Fitting a minibinder to a peptidase S74 domain-containing protein

A surface that mixes oily side chains, charges of both signs and exposed backbone poses a chemical problem: a binder must cover the oily parts while compensating polar groups for the water they lose. Our target, a peptidase S74 domain-containing protein from Bacillota, presents such a surface to a helical minibinder of 90 residues. All structures and binding outcomes here are predictions, with no measurements behind them.

The target sequence, possibly one domain of the protein: MQIGRKIYYELTIGDVVLTTLEKLNGINTTKEQDFAMYDALQAYSPEAIGVMQLEYGQYQSDFLTANSWKVDLETGSLIFNYPIFEQPLSIKVEQLESENTSLRSQVSQMETTISNQQSLIDELTLQLGHALLGGAL

The starting binder: SPFKDMVRRETAGLGFAEEDYQRFFGAVDRAAQIVIDNVGKEDWQVNAMLDEAFLEVKAKLPVPAGNVFEQYFEMYSEMYMEEWRPRAAQ

Each step mutates the template, meaning the best binder so far, and is judged against it. Only an improvement replaces the template.

Step 1 changes Glu78 to Thr in binder helix 4, where the glutamate rests against the target's loop residue Leu24. The mutation is predicted to be unfavorable for binding. Threonine only grazes Leu24, and the binder's Glu74 gains loop contacts but loses those with target Leu21 and Arg5, including a salt bridge. The short, branched side chain may seat this loop less well.

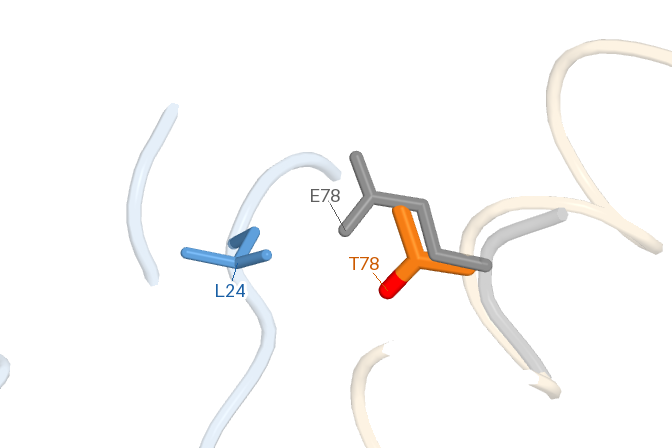
Glu78 to Thr beside target Leu24, with the old side chain overlaid in gray, the new one in orange and target residues in blue. Throughout, dashed lines are the polar contacts of just the one model drawn; the discussion ignores those that don't recur across predictions.

Step 2 tries Glu78 to Asp, at the same contact with target Leu24. The variant shows better predicted binding and becomes the template. Aspartate keeps the packing and adds a hydrogen bond to the Leu24 backbone, while the binder's Phe73 meets target Leu21. Since threonine is also short, the benefit probably comes from holding a carboxylate at a suitable distance from the backbone.

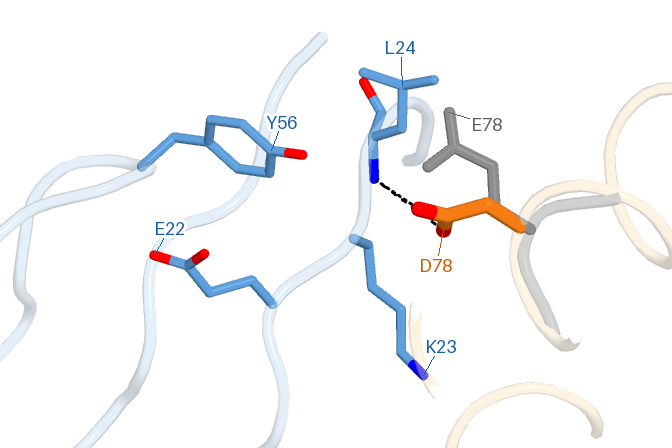
Glu78 to Asp, overlaid near target Glu22, Lys23 and Leu24.

Step 3 pairs Pro2 to Lys with Met6 to Ser in helix 1, where neither original residue steadily touches the target. The pair yields a binder predicted to match the template. Ser6 hydrogen-bonds to target Thr113 and contacts with target Met110 appear, but an exposed hydrogen bond may do little more than replace one to water.

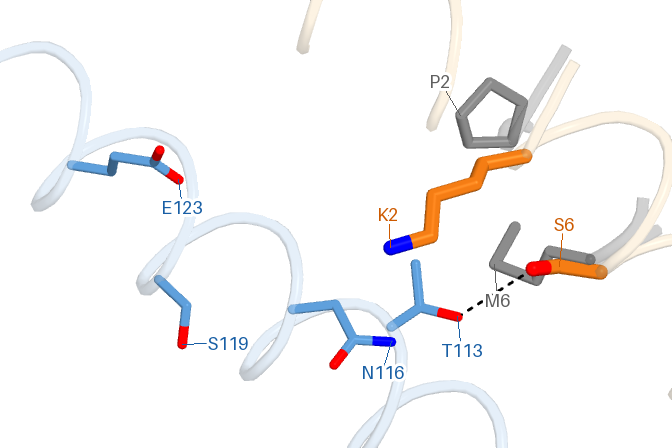
Pro2 to Lys and Met6 to Ser, with target Thr113, Asn116, Ser119 and Glu123.

Step 4 changes Trp44 to Tyr in helix 3, where tryptophan covers target Thr29, Gln33 and Met37. No appreciable effect on binding is predicted. Tyrosine covers the same residues, so the smaller aromatic ring seems sufficient.

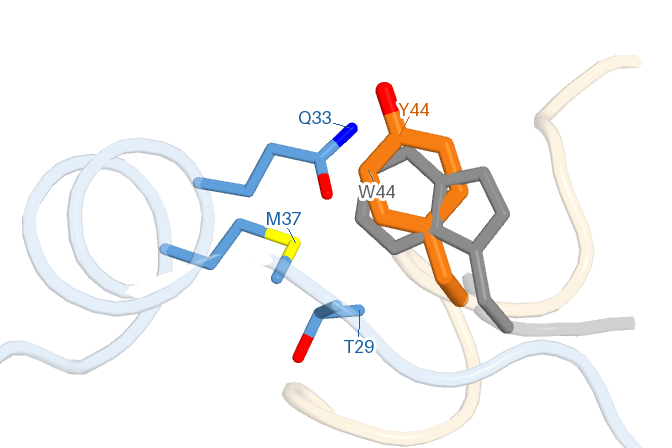
Trp44 to Tyr, with target Thr29, Gln33 and Met37.

Step 5 changes Glu52 to Asn in helix 3. The glutamate lies against target Tyr38 and Asp39, hydrogen-bonding to the latter's backbone close to its negative side chain. This variant shows better computed binding and is carried forward. Asparagine bonds to the backbones of both Met37 and Asp39 of the target, and the binder's Gln45 and Asp51 add contacts. A neutral amide likely helps by removing charge repulsion while both donating and accepting hydrogen bonds.

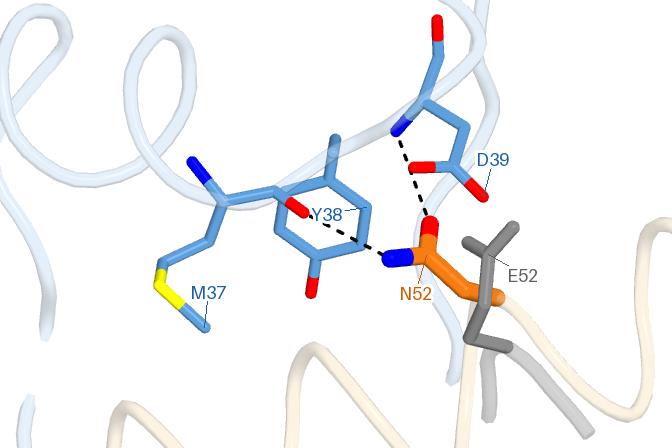
Glu52 to Asn, with target Met37, Tyr38 and Asp39.

Step 6 changes Phe54 to His, at a helix 3 contact with target Leu21. It yields a binder expected to equal the template. Histidine still leans on the leucine, suggesting that a more polar ring can serve here.

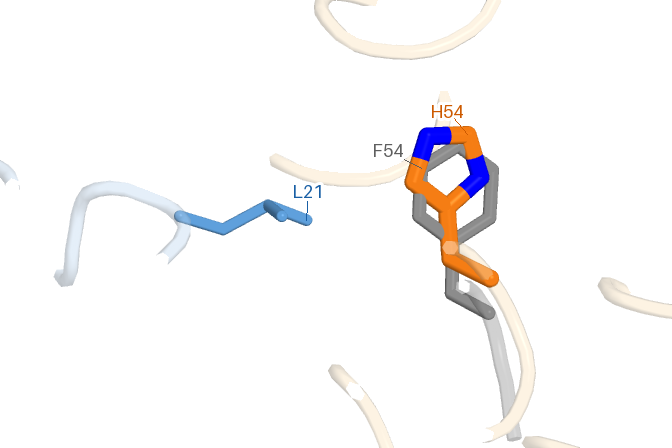
Phe54 to His beside target Leu21.

Step 7 changes Arg9 to Val in helix 1, where arginine brushes target Gln109, Thr113 and Leu120. The predicted effect is negligible. Valine makes no lasting contact and the binder shifts on the target, so those glancing contacts probably contribute little.

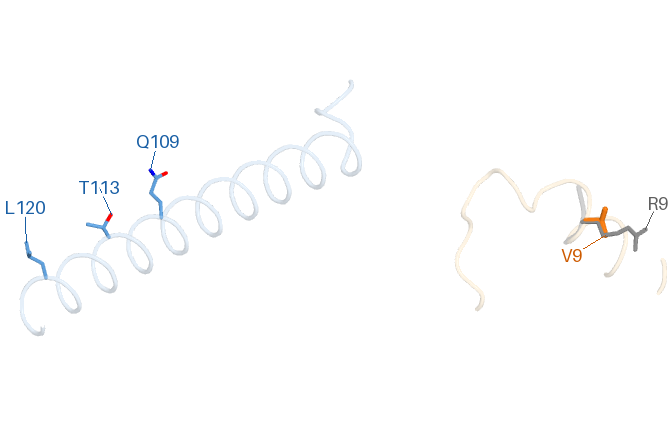
Arg9 to Val, with target Gln109, Thr113 and Leu120.

Step 8 changes Gln71 to Glu in helix 4, just within reach of target Gln60 and Leu64. The variant shows essentially unchanged binding in the model. Although the binder shifts, both contacts stay faint, and the new charge can presumably remain in water.

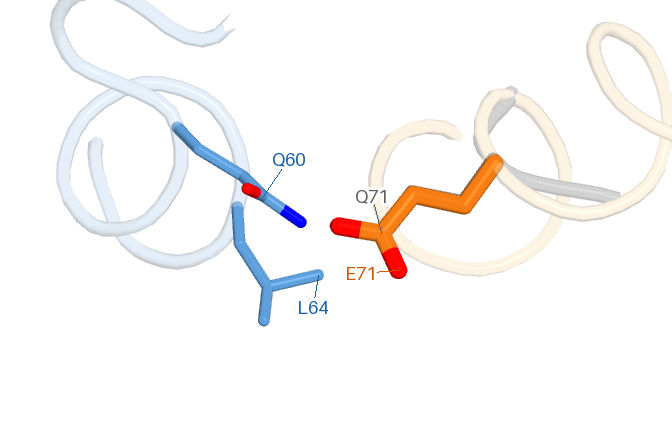
Gln71 to Glu, with target Gln60 and Leu64.

Step 9 combines Glu74 to Gln and Met79 to Leu in helix 4. Glu74 forms a salt bridge with target Arg5, touches Leu21 and bonds to the backbone of the similarly charged Glu22; Met79 skims target Thr125. Together the mutations yield a binder of equivalent predicted affinity. Gln74 keeps the packing and backbone bond, and Leu79 meets target Ile121. Losing an attraction and a repulsion together may balance out, though neither mutation is tested alone.

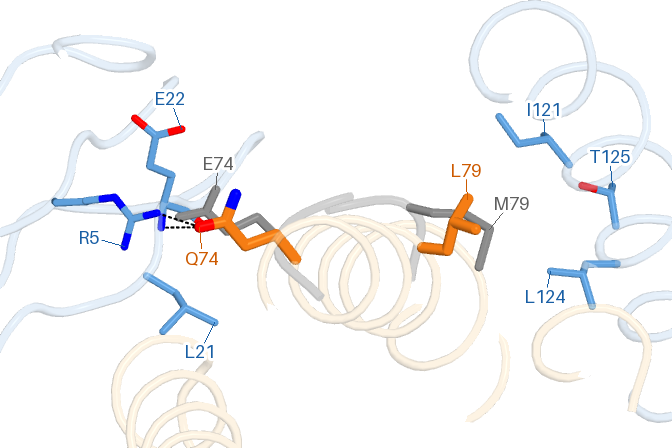
Glu74 to Gln and Met79 to Leu, with target Arg5, Leu21, Glu22, Ile121 and Thr125.

Step 10 joins Pro2 to Phe with Glu83 to Arg. The proline has no stable partner, and Glu83, in helix 4, grazes target Thr125. The pair is computed to be neutral for binding. The binder shifts, but neither new side chain engages the target, which may explain the indifference.

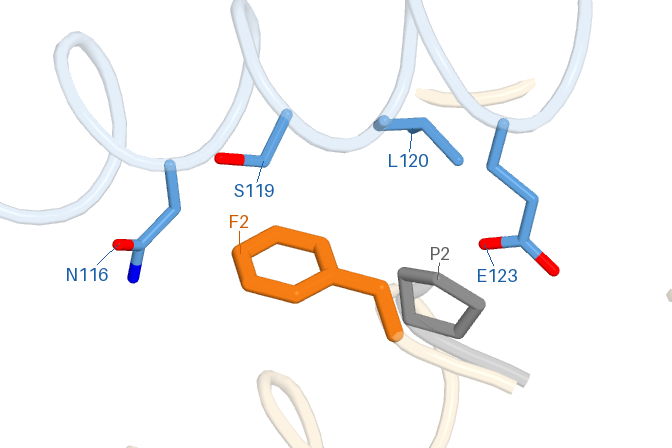
Pro2 to Phe, with target Asn116, Ser119, Leu120 and Glu123.

Step 11 makes Phe54 to Tyr, against target Leu21, and Arg87 to Phe, at a faint helix 4 contact with target Thr125. The variant shows about the same predicted binding. Phe87 finds no steady partner, while Tyr54 keeps the leucine contact, again suggesting that several rings fit there.

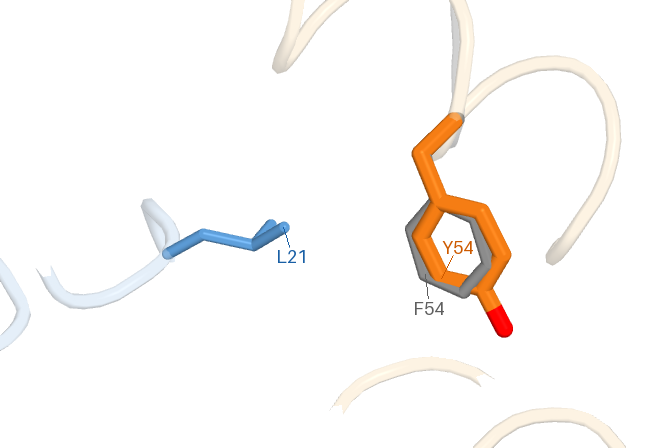
Phe54 to Tyr beside target Leu21.

Step 12 combines Arg9 to Met and Glu83 to Ser, replacing two residues that only brush the target's helical stretch from Gln109 to Thr125. This yields a binder modelled as comparable to the template. Its placement shifts, Met9 just reaches target Gln109, and Ser83 makes no lasting contact. Both positions appear peripheral.

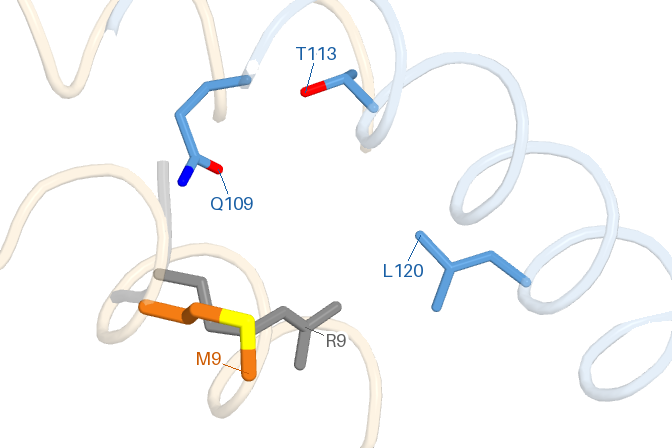
Arg9 to Met, with target Gln109, Thr113 and Leu120.

Step 13 makes Met49 to Ile and Asp51 to Lys in helix 3. Met49 touches target Met37, while Asp51 forms a salt bridge with target Lys23 and hydrogen bonds to Tyr38 and the Leu21 backbone. The prediction is strongly unfavorable. No reliable arrangement of the complex emerges, so new contacts cannot be assigned. A positive charge facing Lys23 plausibly breaks the polar network, although the branched isoleucine may also contribute.

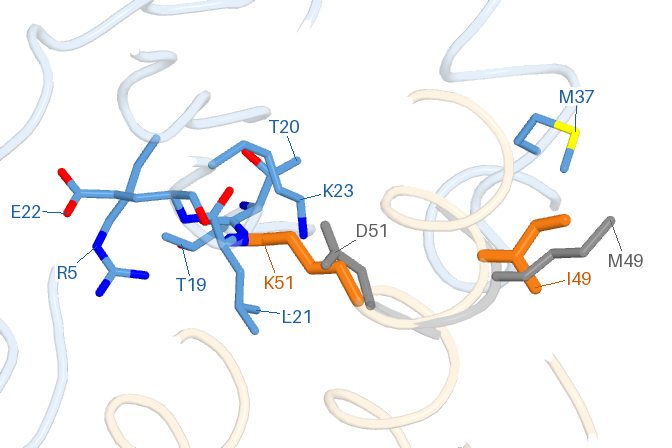
Met49 to Ile and Asp51 to Lys, with target Arg5, Leu21, Lys23 and Met37.

Step 14 pairs Glu10 to Asp in helix 1 with Leu55 to Ser in helix 3. Glu10 skims target Gln106, Met110 and Thr113, and Leu55 sits against target Leu21. The variant shows poorer predicted binding. Neither replacement holds a contact, and the binder's Phe54 also lets go of Leu21. Reduced hydrophobic cover of that leucine is a likely cause, but the two mutations are not separated.

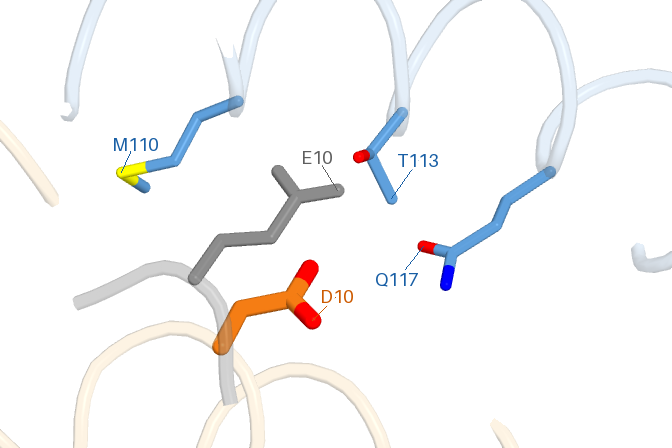
Glu10 to Asp, with target Met110, Thr113 and Gln117.

Step 15 combines Asp43 to Glu in helix 3 with Tyr80 to Met in helix 4. Asp43 has no steady partner, and Tyr80 lies against target Leu128. The pair yields a binder predicted to be tighter, which becomes the template. Glu43 reaches target Ile27 and Met80 retains Leu128. The binder's Arg85 gains a backbone bond to target Asn25, while its Trp44 leaves target Thr29. Longer reach at one position, more flexible packing at the other, or both could be responsible.

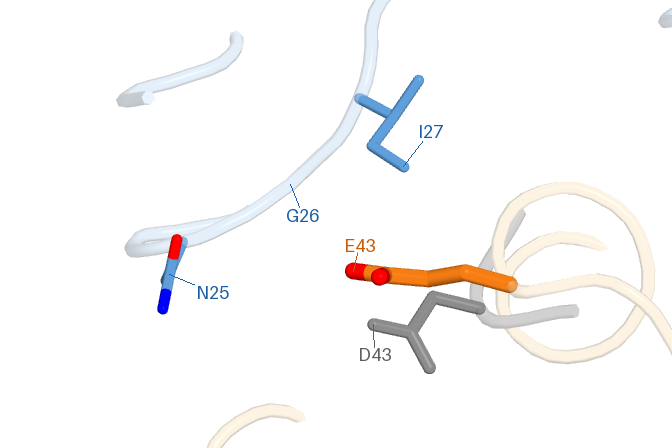
Asp43 to Glu, with target Asn25, Gly26 and Ile27.

Step 16 changes Ile36 to Phe in helix 2, where isoleucine touches target Leu132. The computed effect on binding is negligible. That contact disappears, as do those of binder Met75 and Met79 with target Gln117 and Ile121, suggesting that this target helix supplies little of the grip.

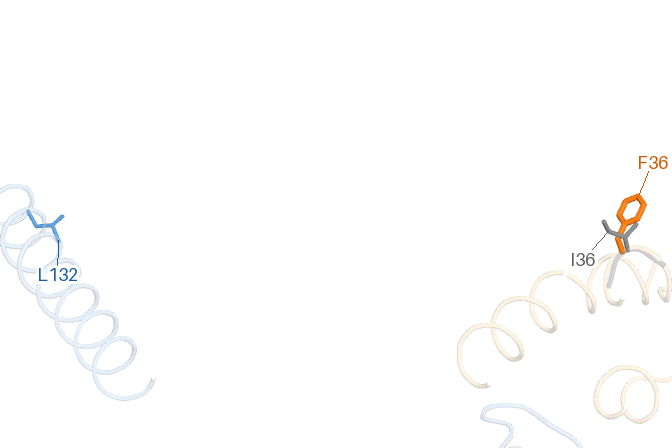
Ile36 to Phe, with target Leu132.

Step 17 changes Glu83 to Leu. In the current template, this glutamate touches and hydrogen-bonds to target Thr125. The variant shows unchanged predicted binding. Leucine has no stable contact, and the same two methionine contacts lapse, so the bond to Thr125 also looks dispensable.

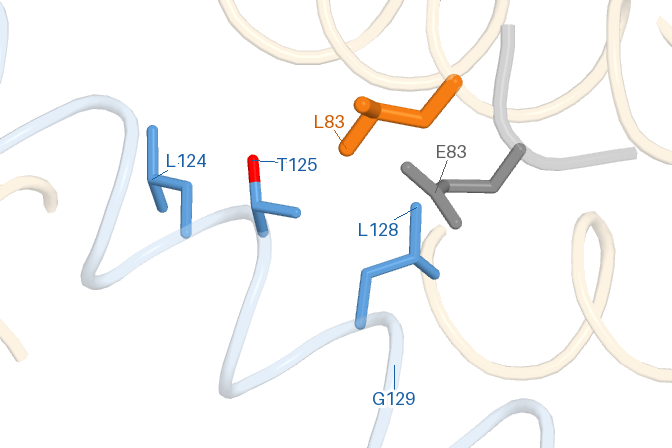
Glu83 to Leu, with target Leu124, Thr125 and Leu128.

Step 18 makes Asn67 to Leu and Arg87 to Val in helix 4. Asn67 hydrogen-bonds to the backbone of target Phe63, Leu64 and Ala66, and Arg87 now rests on target Leu133. The mutations yield a binder predicted to be looser. Leu67 touches target Leu64 and Trp69, Val87 has no steady partner, and the methionine contacts lapse again. Leucine's side chain cannot supply the backbone bonds, which probably explains the loss, though a share for position 87 cannot be excluded.

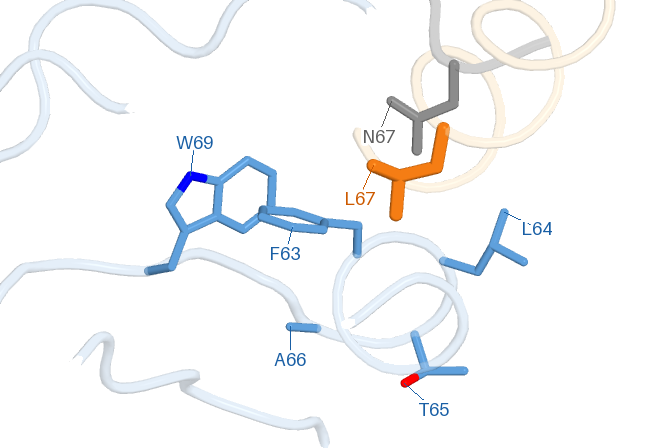
Asn67 to Leu, with target Phe63, Leu64, Ala66 and Trp69.

Step 19 changes Glu82 to Leu in helix 4, where glutamate hydrogen-bonds to target Asn25. No net effect on binding is predicted. Leucine loses that contact, and target Lys23 trades its salt bridge with binder Asp51 for one with binder Asp78, also bonding to binder Asn47. This rearrangement may compensate for what is lost.

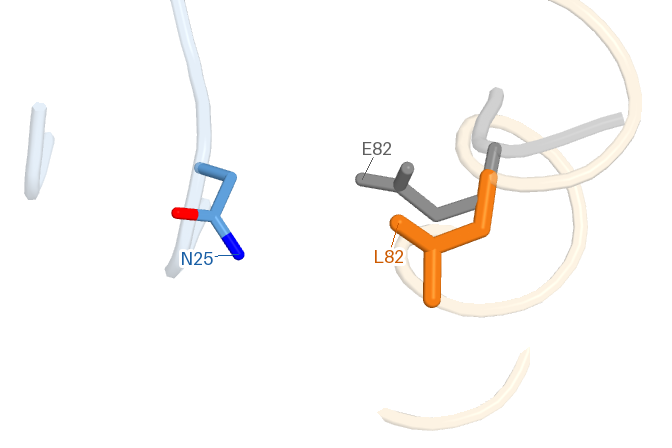
Glu82 to Leu, with target Asn25.

The best design is the template from step 15, carrying Asp43 to Glu, Glu52 to Asn, Glu78 to Asp and Tyr80 to Met. Its interface is confidently modelled, and its predicted binding is far better than that of the starting binder.

Its sequence: SPFKDMVRRETAGLGFAEEDYQRFFGAVDRAAQIVIDNVGKEEWQVNAMLDNAFLEVKAKLPVPAGNVFEQYFEMYSDMMMEEWRPRAAQ

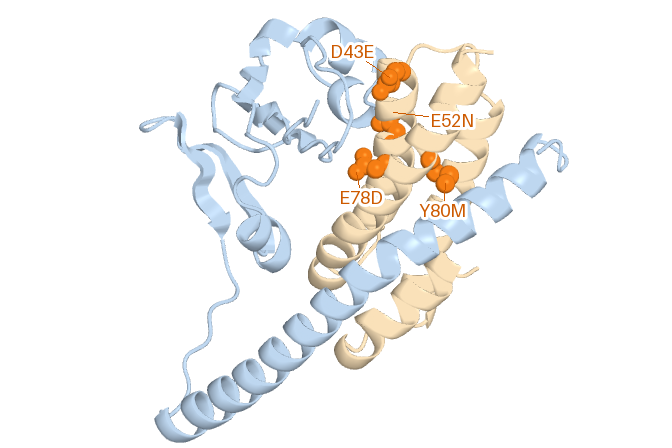
The whole final complex, with the target in pale blue, the binder in pale orange and the side chains that differ from the start as orange spheres.

The predictions favor a binder whose helices 3 and 4 fit the target's loop from Leu21 to Ile27 and its patch from Met37 to Asp39. They prefer short polar side chains that meet target backbone: aspartate at binder position 78, neutral asparagine at 52 and probably asparagine at 67. Around target Leu21, they support a ring at binder position 54 and, on evidence from paired mutations, leucine at 55 and aspartate at 51, facing target Lys23. Either tryptophan or tyrosine serves at 44, and the binder's Glu43 and Met80 are favored as a pair.

The same predictions argue against threonine at 78 and an acid beside target Asp39. Less certainly, they warn against a positive charge at 51, a small polar residue at 55 and a hydrophobic one at 67. Binder positions 2, 6, 9, 36, 71, 82 and 83 tolerate the substitutions tried, with no predicted gain.